# A minibinder for a Streptomyces secreted protein, change by change

The target is a secreted protein/lipoprotein from Streptomyces, possibly shown here as a single domain.

Target sequence: MATAEVLAAYRQYLAEVTKAYARASTEGTDIEKYSSGAALATVQSETKAMNKAGQVTTGKPGSTPEVTAISLDRTVPKATITDCMDVSRWTLVDGATRKEVGLPTERLTRYVDVISVEKWRKQWIVIEEKPQERTC

Starting minibinder, the first baseline: MLTKEEKRKIDLEERKKEFKKLLLKNKDPSFMYLLKAFGGNEEKLDKFIEAEVKEMIKNWGYRLFGKEDSYEKYEEIYGLKN

Every structure and every outcome below is computed; none has been measured in the laboratory.

## Helix 1, helix 3 and the loop that follows

The first mutant carries R15D/E52D/N59E/E68K, and it underperforms the baseline in silico by a wide margin, so the starting design remains the baseline. In that design, binder Arg15 on helix 1 hydrogen-bonds to target Ser45, and Asn59 at the end of helix 3 packs against target Pro131. Asp15 and Glu59 make neither contact. Glu52 lies near target Glu128, an unfavorable pairing of like charges, while Asp52 has no steady partner. Lys68 does gain packing on target Glu133. Elsewhere, binder Phe19 loses its packing on target Gly37 and Ala38, which may be part of the trouble, but four changes made together cannot be separated.

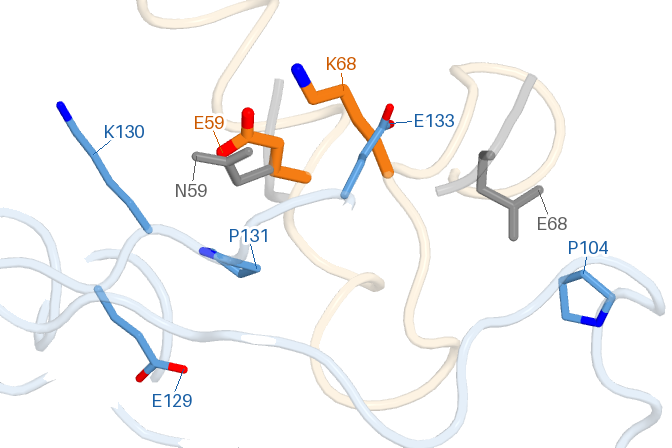
The changes N59E and E68K, with the old side chains in gray, the new ones in orange, and the target's Pro104, Glu129, Lys130, Pro131 and Glu133 in blue. Here and below, any dashes link polar atoms that lie close in one sampled model; some don't hold up in repeat predictions, and the text doesn't count them.

The second mutant combines F19Y/W60L/Y62K/K67T. It outperforms the starting design in silico and becomes the new baseline. Tyr19 keeps the packing of Phe19 on target Gly37, Ala38 and Ala41. Leu60 gives up Trp60's hydrogen bond to target Ser45 and most of its packing, keeping only Glu46. In the loop after helix 3, Lys62 trades Tyr62's contact with target Tyr111 for a salt bridge to target Glu133, and still packs on Pro131. Thr67 packs on target Pro104 and Arg107, where Lys67 had only slight contacts. The new pairing of opposite charges at position 62 could contribute to the predicted gain, though the set does not isolate it.

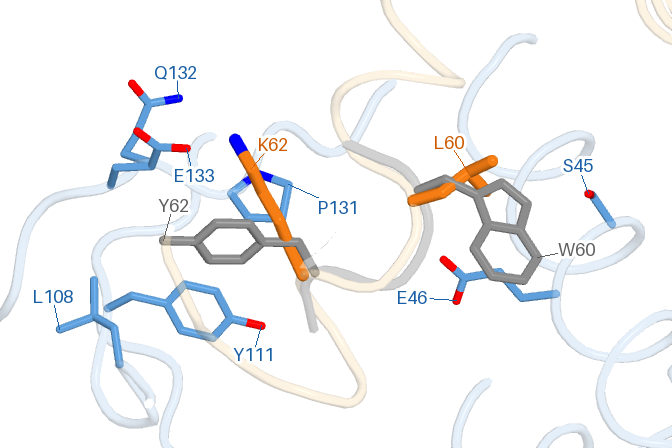
The changes W60L and Y62K, shown with the target's Ser45, Glu46, Leu108, Tyr111, Pro131, Gln132 and Glu133.

## The helix 3 core and the helix 2 edge

M56L is tested alone, and its predicted affinity is essentially unchanged; the baseline keeps Met56. This helix 3 residue packs on target Ala38 and Ala41, and Leu56 packs on the same two alanines. Both side chains are nonpolar and of similar size, which probably explains the tie. A hydrogen bond from binder Tyr19 to the backbone of target Ala38 also appears, without a visible effect on the outcome.

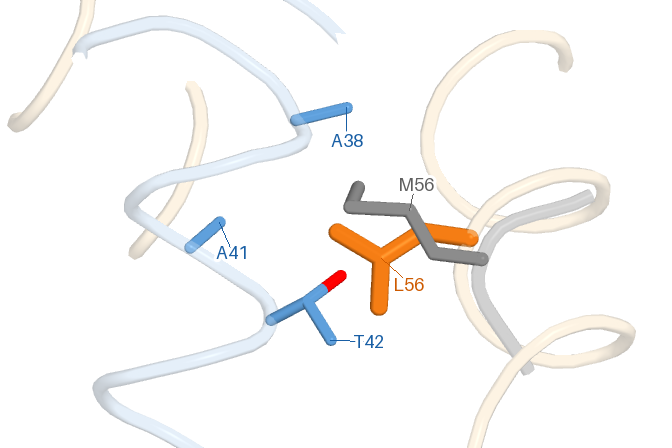
The change M56L, shown with the target's Ala38, Ala41 and Thr42.

Next comes N26W/P29M/S30Y/K62M, whose predicted affinity decreases sharply. The baseline stands. Before the changes, Asn26 on helix 1 hydrogen-bonds to target Ser36, Pro29 packs on target Trp120, and Ser30 on helix 2 hydrogen-bonds to target Lys78 and Glu118. Trp26 finds no steady contact, Met29 only grazes Arg121, and Tyr30 packs on Trp120 without either hydrogen bond. Met62 regains packing on target Tyr111 but cannot form the salt bridge to Glu133. Replacing polar or charged side chains with larger or uncharged ones probably costs several of these interactions, but the share of each change is unknown.

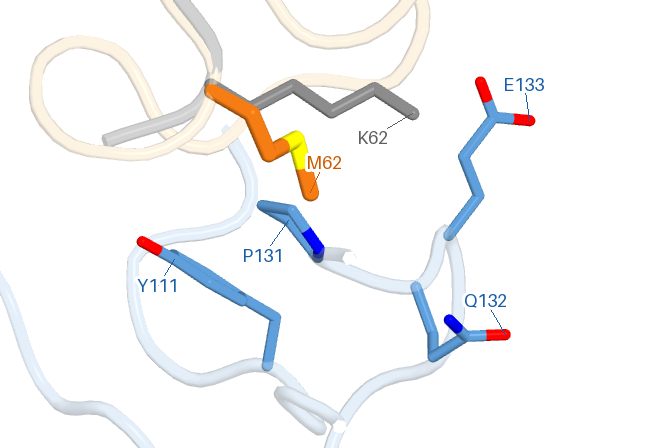
The change K62M, shown with the target's Tyr111, Pro131, Gln132 and Glu133.

The mutant R15I/Y33K/T67E/Y78F also underperforms the baseline by a wide margin in silico, and is set aside. In the baseline, Arg15 hydrogen-bonds to target Ser45, Tyr33 on helix 2 packs on Thr75, and Thr67 packs on Pro104 and Arg107. Tyr78 on helix 4 packs on target Ala49, Met50, Ala53 and Gln55, with a hydrogen bond to Gln55. For the mutant, the prediction does not settle on a reliable bound arrangement, so its new contacts cannot be read. Nothing here shows which of the four changes matters most.

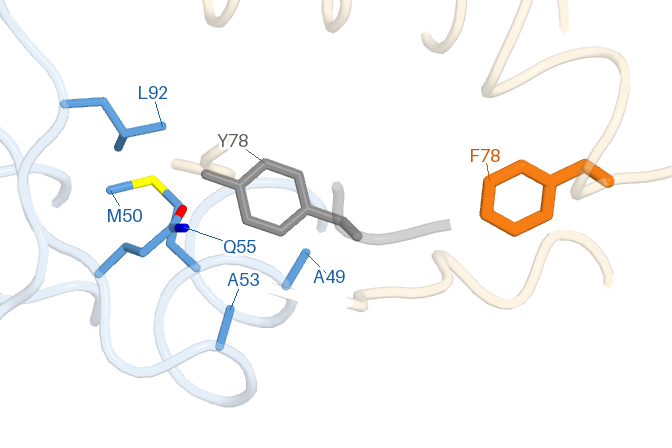
The change Y78F, with the mutant laid onto the earlier design's pose, near the target's Ala49, Met50, Ala53, Gln55 and Leu92.

## The loop from Gly61 to Glu68

With G61D, a single change, the mutant underperforms the baseline in silico, and Gly61 stays. Gly61 uses its backbone to hydrogen-bond to target Glu46. Asp61 keeps that backbone hydrogen bond, but its side chain now sits against the same glutamate. Two negative charges in close contact should repel, a likely reason for the predicted loss. Nearby, binder Met56 no longer packs on target Ala41, and Leu60 no longer packs on Glu46.

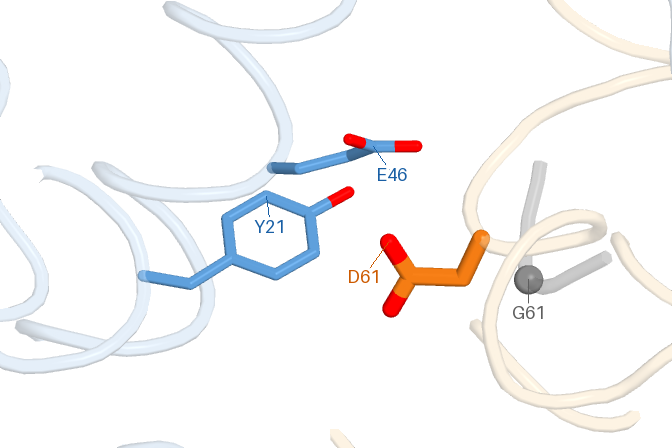
The change G61D, shown with the target's Tyr21 and Glu46.

K62W then leaves predicted affinity about where it was, so the baseline retains Lys62. Lysine packs on target Pro131 and Glu133 and forms a salt bridge with Glu133. Trp62 loses the salt bridge but packs on both residues and adds target Leu108. Its broad aromatic surface plausibly makes up for the missing charge. Another salt bridge, between binder Glu55 and target Lys130, is absent from this model, while binder Asn59 regains packing on Pro131.

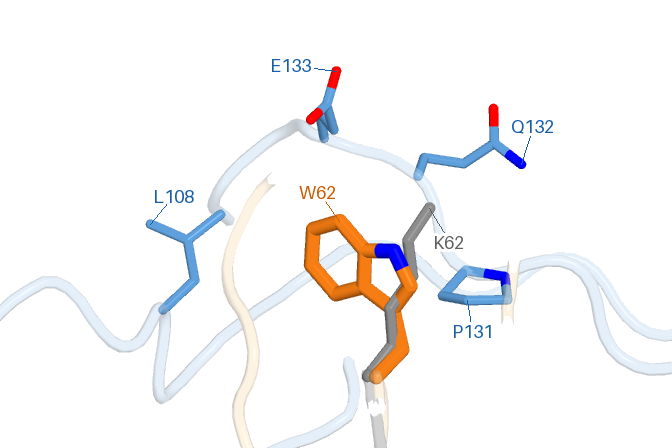
The change K62W, shown with the target's Leu108, Pro131, Gln132 and Glu133.

N59L/L60E/R63Q/E68R is a larger step, and predicted affinity decreases strongly; none of it is carried forward. Arg63 is the busiest residue involved: it hydrogen-bonds to target Tyr13 and Tyr21, packs on Val17, Tyr21 and Trp90, and forms salt bridges with Glu46 and Glu129. Gln63 retains only packing on Glu129 and a backbone hydrogen bond to Tyr111. The other positions do find contacts: Leu59 packs on target Lys130, Glu60 hydrogen-bonds to Ser45, and Arg68 packs on Leu108 instead of placing a like charge near Glu133. Losing the positive charge at 63 is a plausible main cost, but the combination does not prove it.

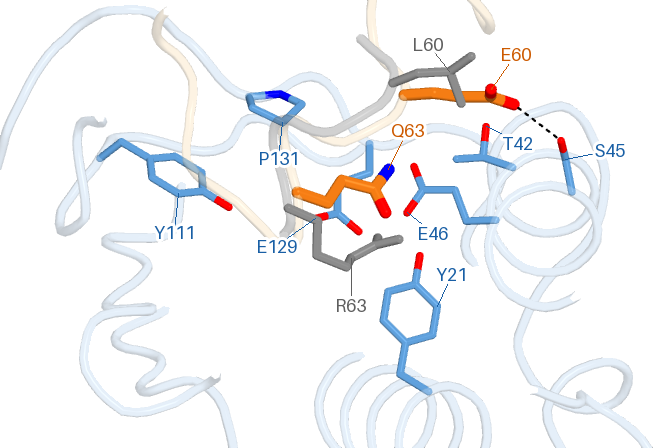
The changes L60E and R63Q, shown with the target's Tyr21, Thr42, Ser45, Glu46, Tyr111, Glu129 and Pro131.

## Position 19 on helix 1

Y19I is a single change, and it underperforms the baseline in silico by a wide margin. Tyr19 therefore remains. Its aromatic ring packs on target Gly37, Ala38 and Ala41, whereas Ile19 has only a faint contact with Ser45. The smaller, non-aromatic side chain probably cannot replace that packing. The effects extend further: binder Asp28 loses its hydrogen bonds to Ser36 and to the backbone of Gly37, and Ser30 loses its hydrogen bond to target Lys78.

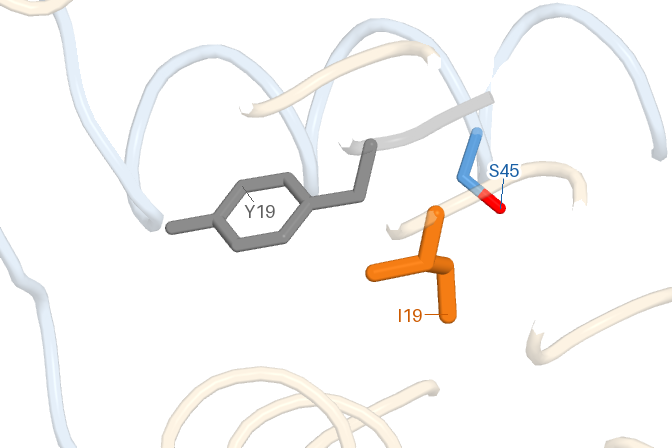
The change Y19I, with the old binder laid onto the new pose, near the target's Ser45.

Y19F, at the same position, is predicted to bind about as well as the baseline, which is left as it is. Phe19 packs on the same three target residues as Tyr19: Gly37, Ala38 and Ala41. The two side chains share an aromatic ring and differ by one hydroxyl, so the ring seems to matter more here than the polar group.

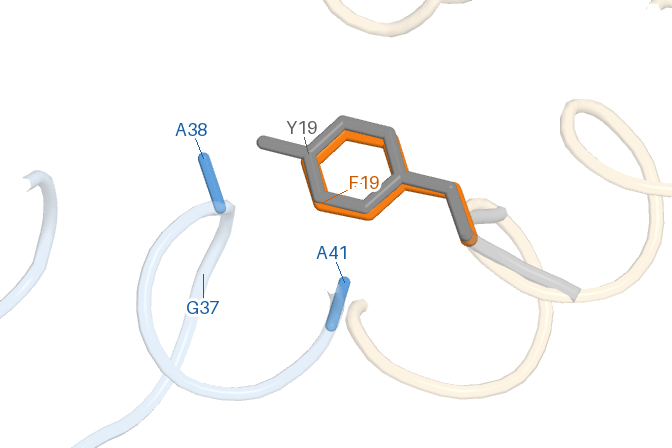
The change Y19F, shown with the target's Gly37, Ala38 and Ala41.

## Positions 62 and 66 in the loop

G66N outperforms the baseline in silico and is carried forward as the new baseline. Gly66 makes a backbone-to-backbone hydrogen bond with target Leu108. Asn66 preserves it, while its side chain adds packing on Leu108 and Tyr111 and a hydrogen bond to the backbone of target Gln132. A polar side chain where glycine has none likely accounts for part of the predicted gain. Binder Lys73 also forms a salt bridge with target Glu106, although Tyr78 gives up its hydrogen bond to Gln55.

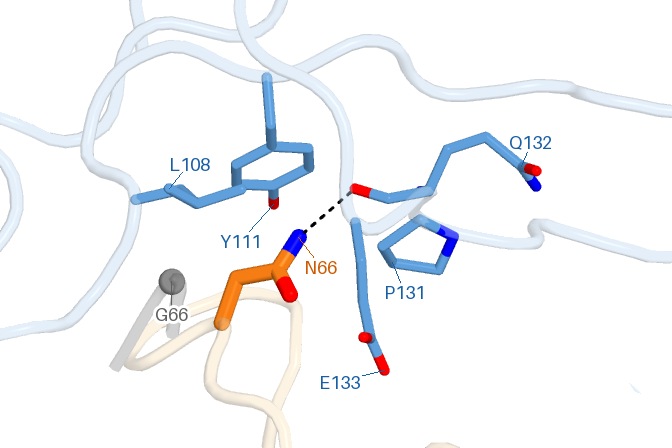
The change G66N, shown with the target's Leu108, Tyr111, Pro131, Gln132 and Glu133.

With Asn66 in place, K62P is tried, and predicted affinity decreases by a large amount; the baseline keeps Lys62. There, lysine packs on target Pro131 and forms a salt bridge with Glu133. Pro62 makes neither contact and packs instead on Tyr21, Met50 and Thr57, a different set of target residues. Proline offers neither lysine's charge nor tryptophan's large aromatic surface, which may be why it fares worse than both. Binder Glu55 also loses its packing on target Lys130.

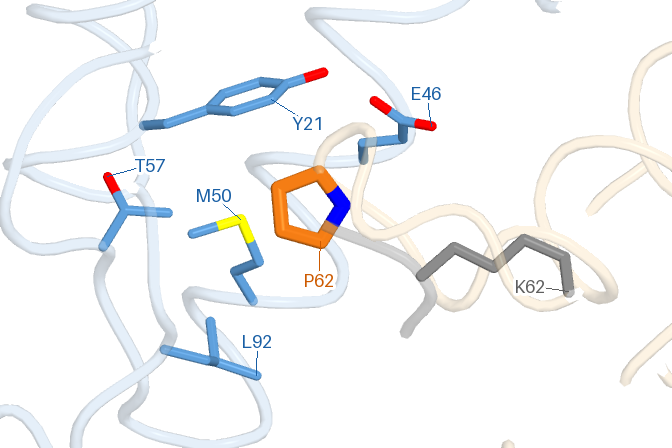
The change K62P, with the old binder laid onto the new pose, near the target's Tyr21, Glu46, Met50, Thr57 and Leu92.

N66H makes no clear difference to predicted affinity, and Asn66 is kept. His66 retains the backbone pairing with target Leu108, the packing on Leu108 and Tyr111, and the side-chain hydrogen bond to the backbone of Gln132. It also packs on Glu133. Both side chains are polar and make nearly the same contacts, consistent with the similar result.

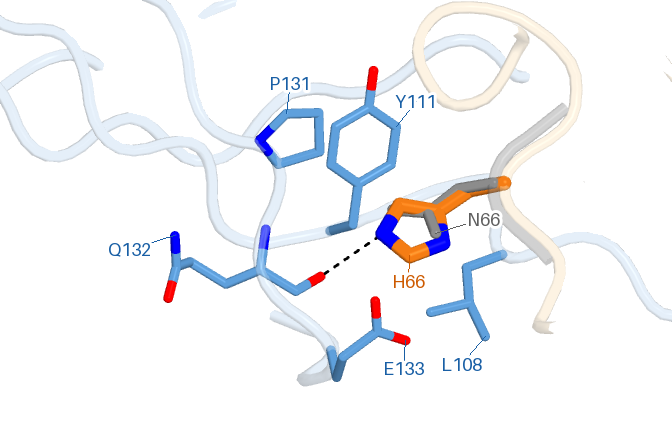
The change N66H, shown with the target's Leu108, Tyr111, Pro131, Gln132 and Glu133.

## Helix 4 and its neighbors

The mutant E55Q/L60Q/L64A/Y78F falls far short of the baseline in silico, and the baseline is unchanged. Glu55 on helix 3 has a salt bridge with target Lys130; the uncharged Gln55 cannot form it. Leu64 packs on target Tyr21, Thr57, Trp90 and Leu92, but the much smaller Ala64 makes only faint contacts. Gln60 gains a hydrogen bond to Glu46. Phe78 keeps packing on Ala49, Met50 and Leu92 while losing Ala53 and Gln55. The lost charge pair and nonpolar packing probably both contribute, in proportions this set leaves open.

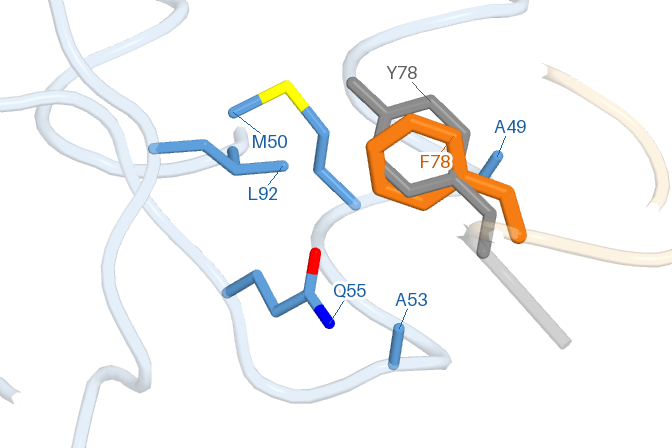
The change Y78F, shown with the target's Ala49, Met50, Ala53, Gln55 and Leu92.

Y78H, on its own, matches the baseline in predicted affinity, and Tyr78 is retained. Tyrosine packs on target Ala49, Met50, Ala53, Gln55 and Leu92. His78 packs only on Ala49 but hydrogen-bonds to Gln55. That polar contact may offset some of the lost packing, as may a new hydrogen bond from binder Tyr74 to the backbone of Ser45.

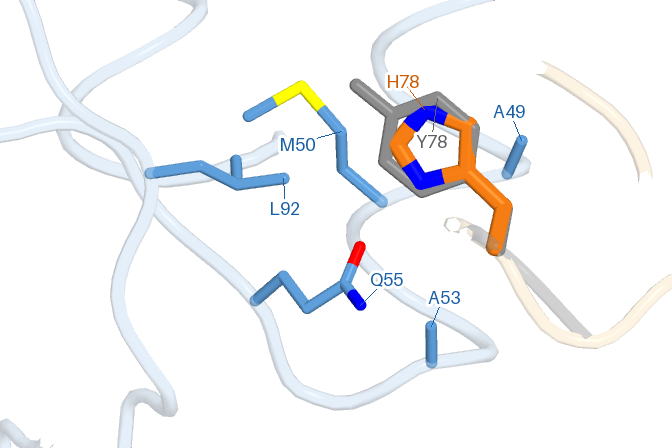
The change Y78H, shown with the target's Ala49, Met50, Ala53, Gln55 and Leu92.

R15M returns to helix 1, and its predicted affinity is level with the baseline, which keeps Arg15. Arginine hydrogen-bonds to target Ser45; Met15 barely reaches that residue. The lost hydrogen bond therefore appears to matter little, perhaps because small gains compensate, such as binder Leu22 packing on target Leu40.

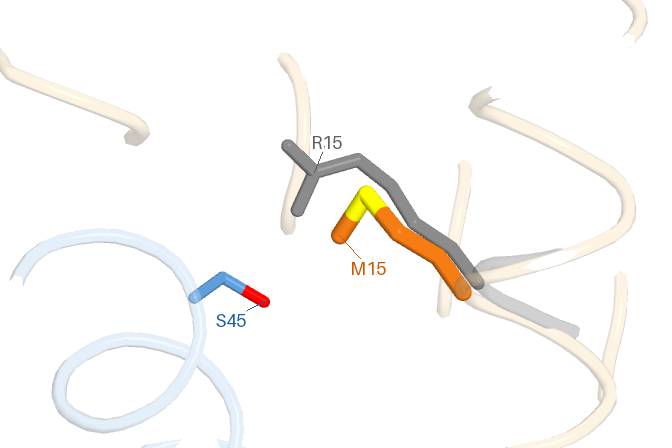
The change R15M, shown with the target's Ser45.

Y78E underperforms the baseline in silico, so Tyr78 stays once more. Glu78 packs only on target Ala49 and adds a backbone hydrogen bond to Lys52, losing Tyr78's contacts with Met50, Ala53, Gln55 and Leu92. A negative charge is probably a poor match for this largely nonpolar patch. Binder Thr67 also stops packing on target Pro104.

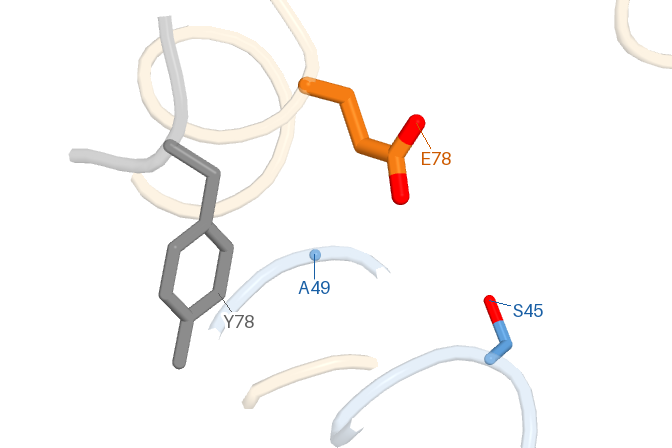
The change Y78E, with the old binder laid onto the new pose, near the target's Ser45 and Ala49.

## Position 69, facing Glu106

D69N produces no clear shift in predicted affinity, and the baseline again stands. Asp69 places a negative charge near target Glu106. The neutral Asn69 removes that clash but makes no steady contact of its own. Meanwhile, the salt bridge between binder Lys73 and Glu106 disappears, which may cancel any benefit.

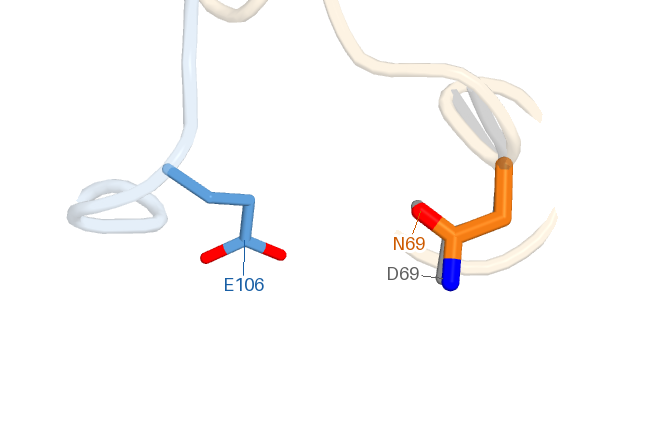
The change D69N, shown with the target's Glu106.

The best design overall is thus the start plus F19Y/W60L/Y62K/G66N/K67T, and its predicted affinity is far higher than that of the starting design.

Final design: MLTKEEKRKIDLEERKKEYKKLLLKNKDPSFMYLLKAFGGNEEKLDKFIEAEVKEMIKNLGKRLFNTEDSYEKYEEIYGLKN

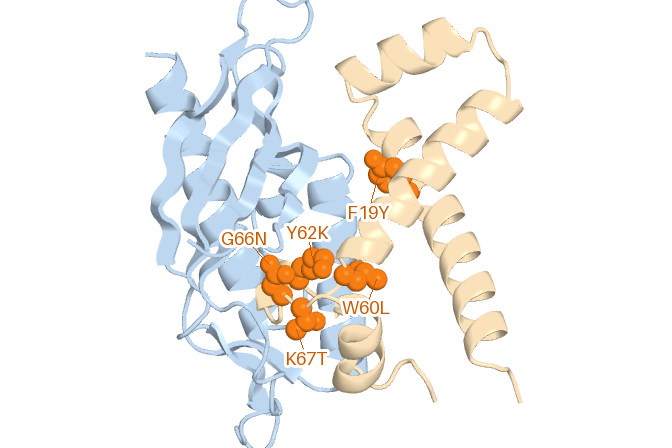
The whole final complex, with the target in pale blue, the binder in pale orange, and the side chains that differ from the start as orange spheres.

## What this target wants from a binder

The predictions favor an aromatic side chain at binder position 19, against target Gly37, Ala38 and Ala41: Tyr and Phe perform alike, and Ile much worse. Nearby, position 56 accepts either Met or Leu against the alanines.

In the loop, position 62 suits Lys, which pairs with target Glu133, or Trp, which packs broadly; Pro is best avoided. Position 66 favors a polar side chain, Asn or His, that reaches the backbone of Gln132. Position 61 is better as Gly than Asp, since added negative charge meets target Glu46.

At position 78, Tyr and His are predicted to be equivalent and Glu worse. Phe was tested there only alongside other changes, so its effect is unresolved. Positions 15 and 69 look tolerant, at least of Met and Asn respectively.

Other lessons are less certain because the changes came in groups. Keeping Arg63 among the target's tyrosines and glutamates, Leu64 in its nonpolar pocket, Glu55 opposite Lys130, and the polar Asn26 and Ser30 at their hydrogen bonds is a sensible default, but single changes would be needed to weigh each one.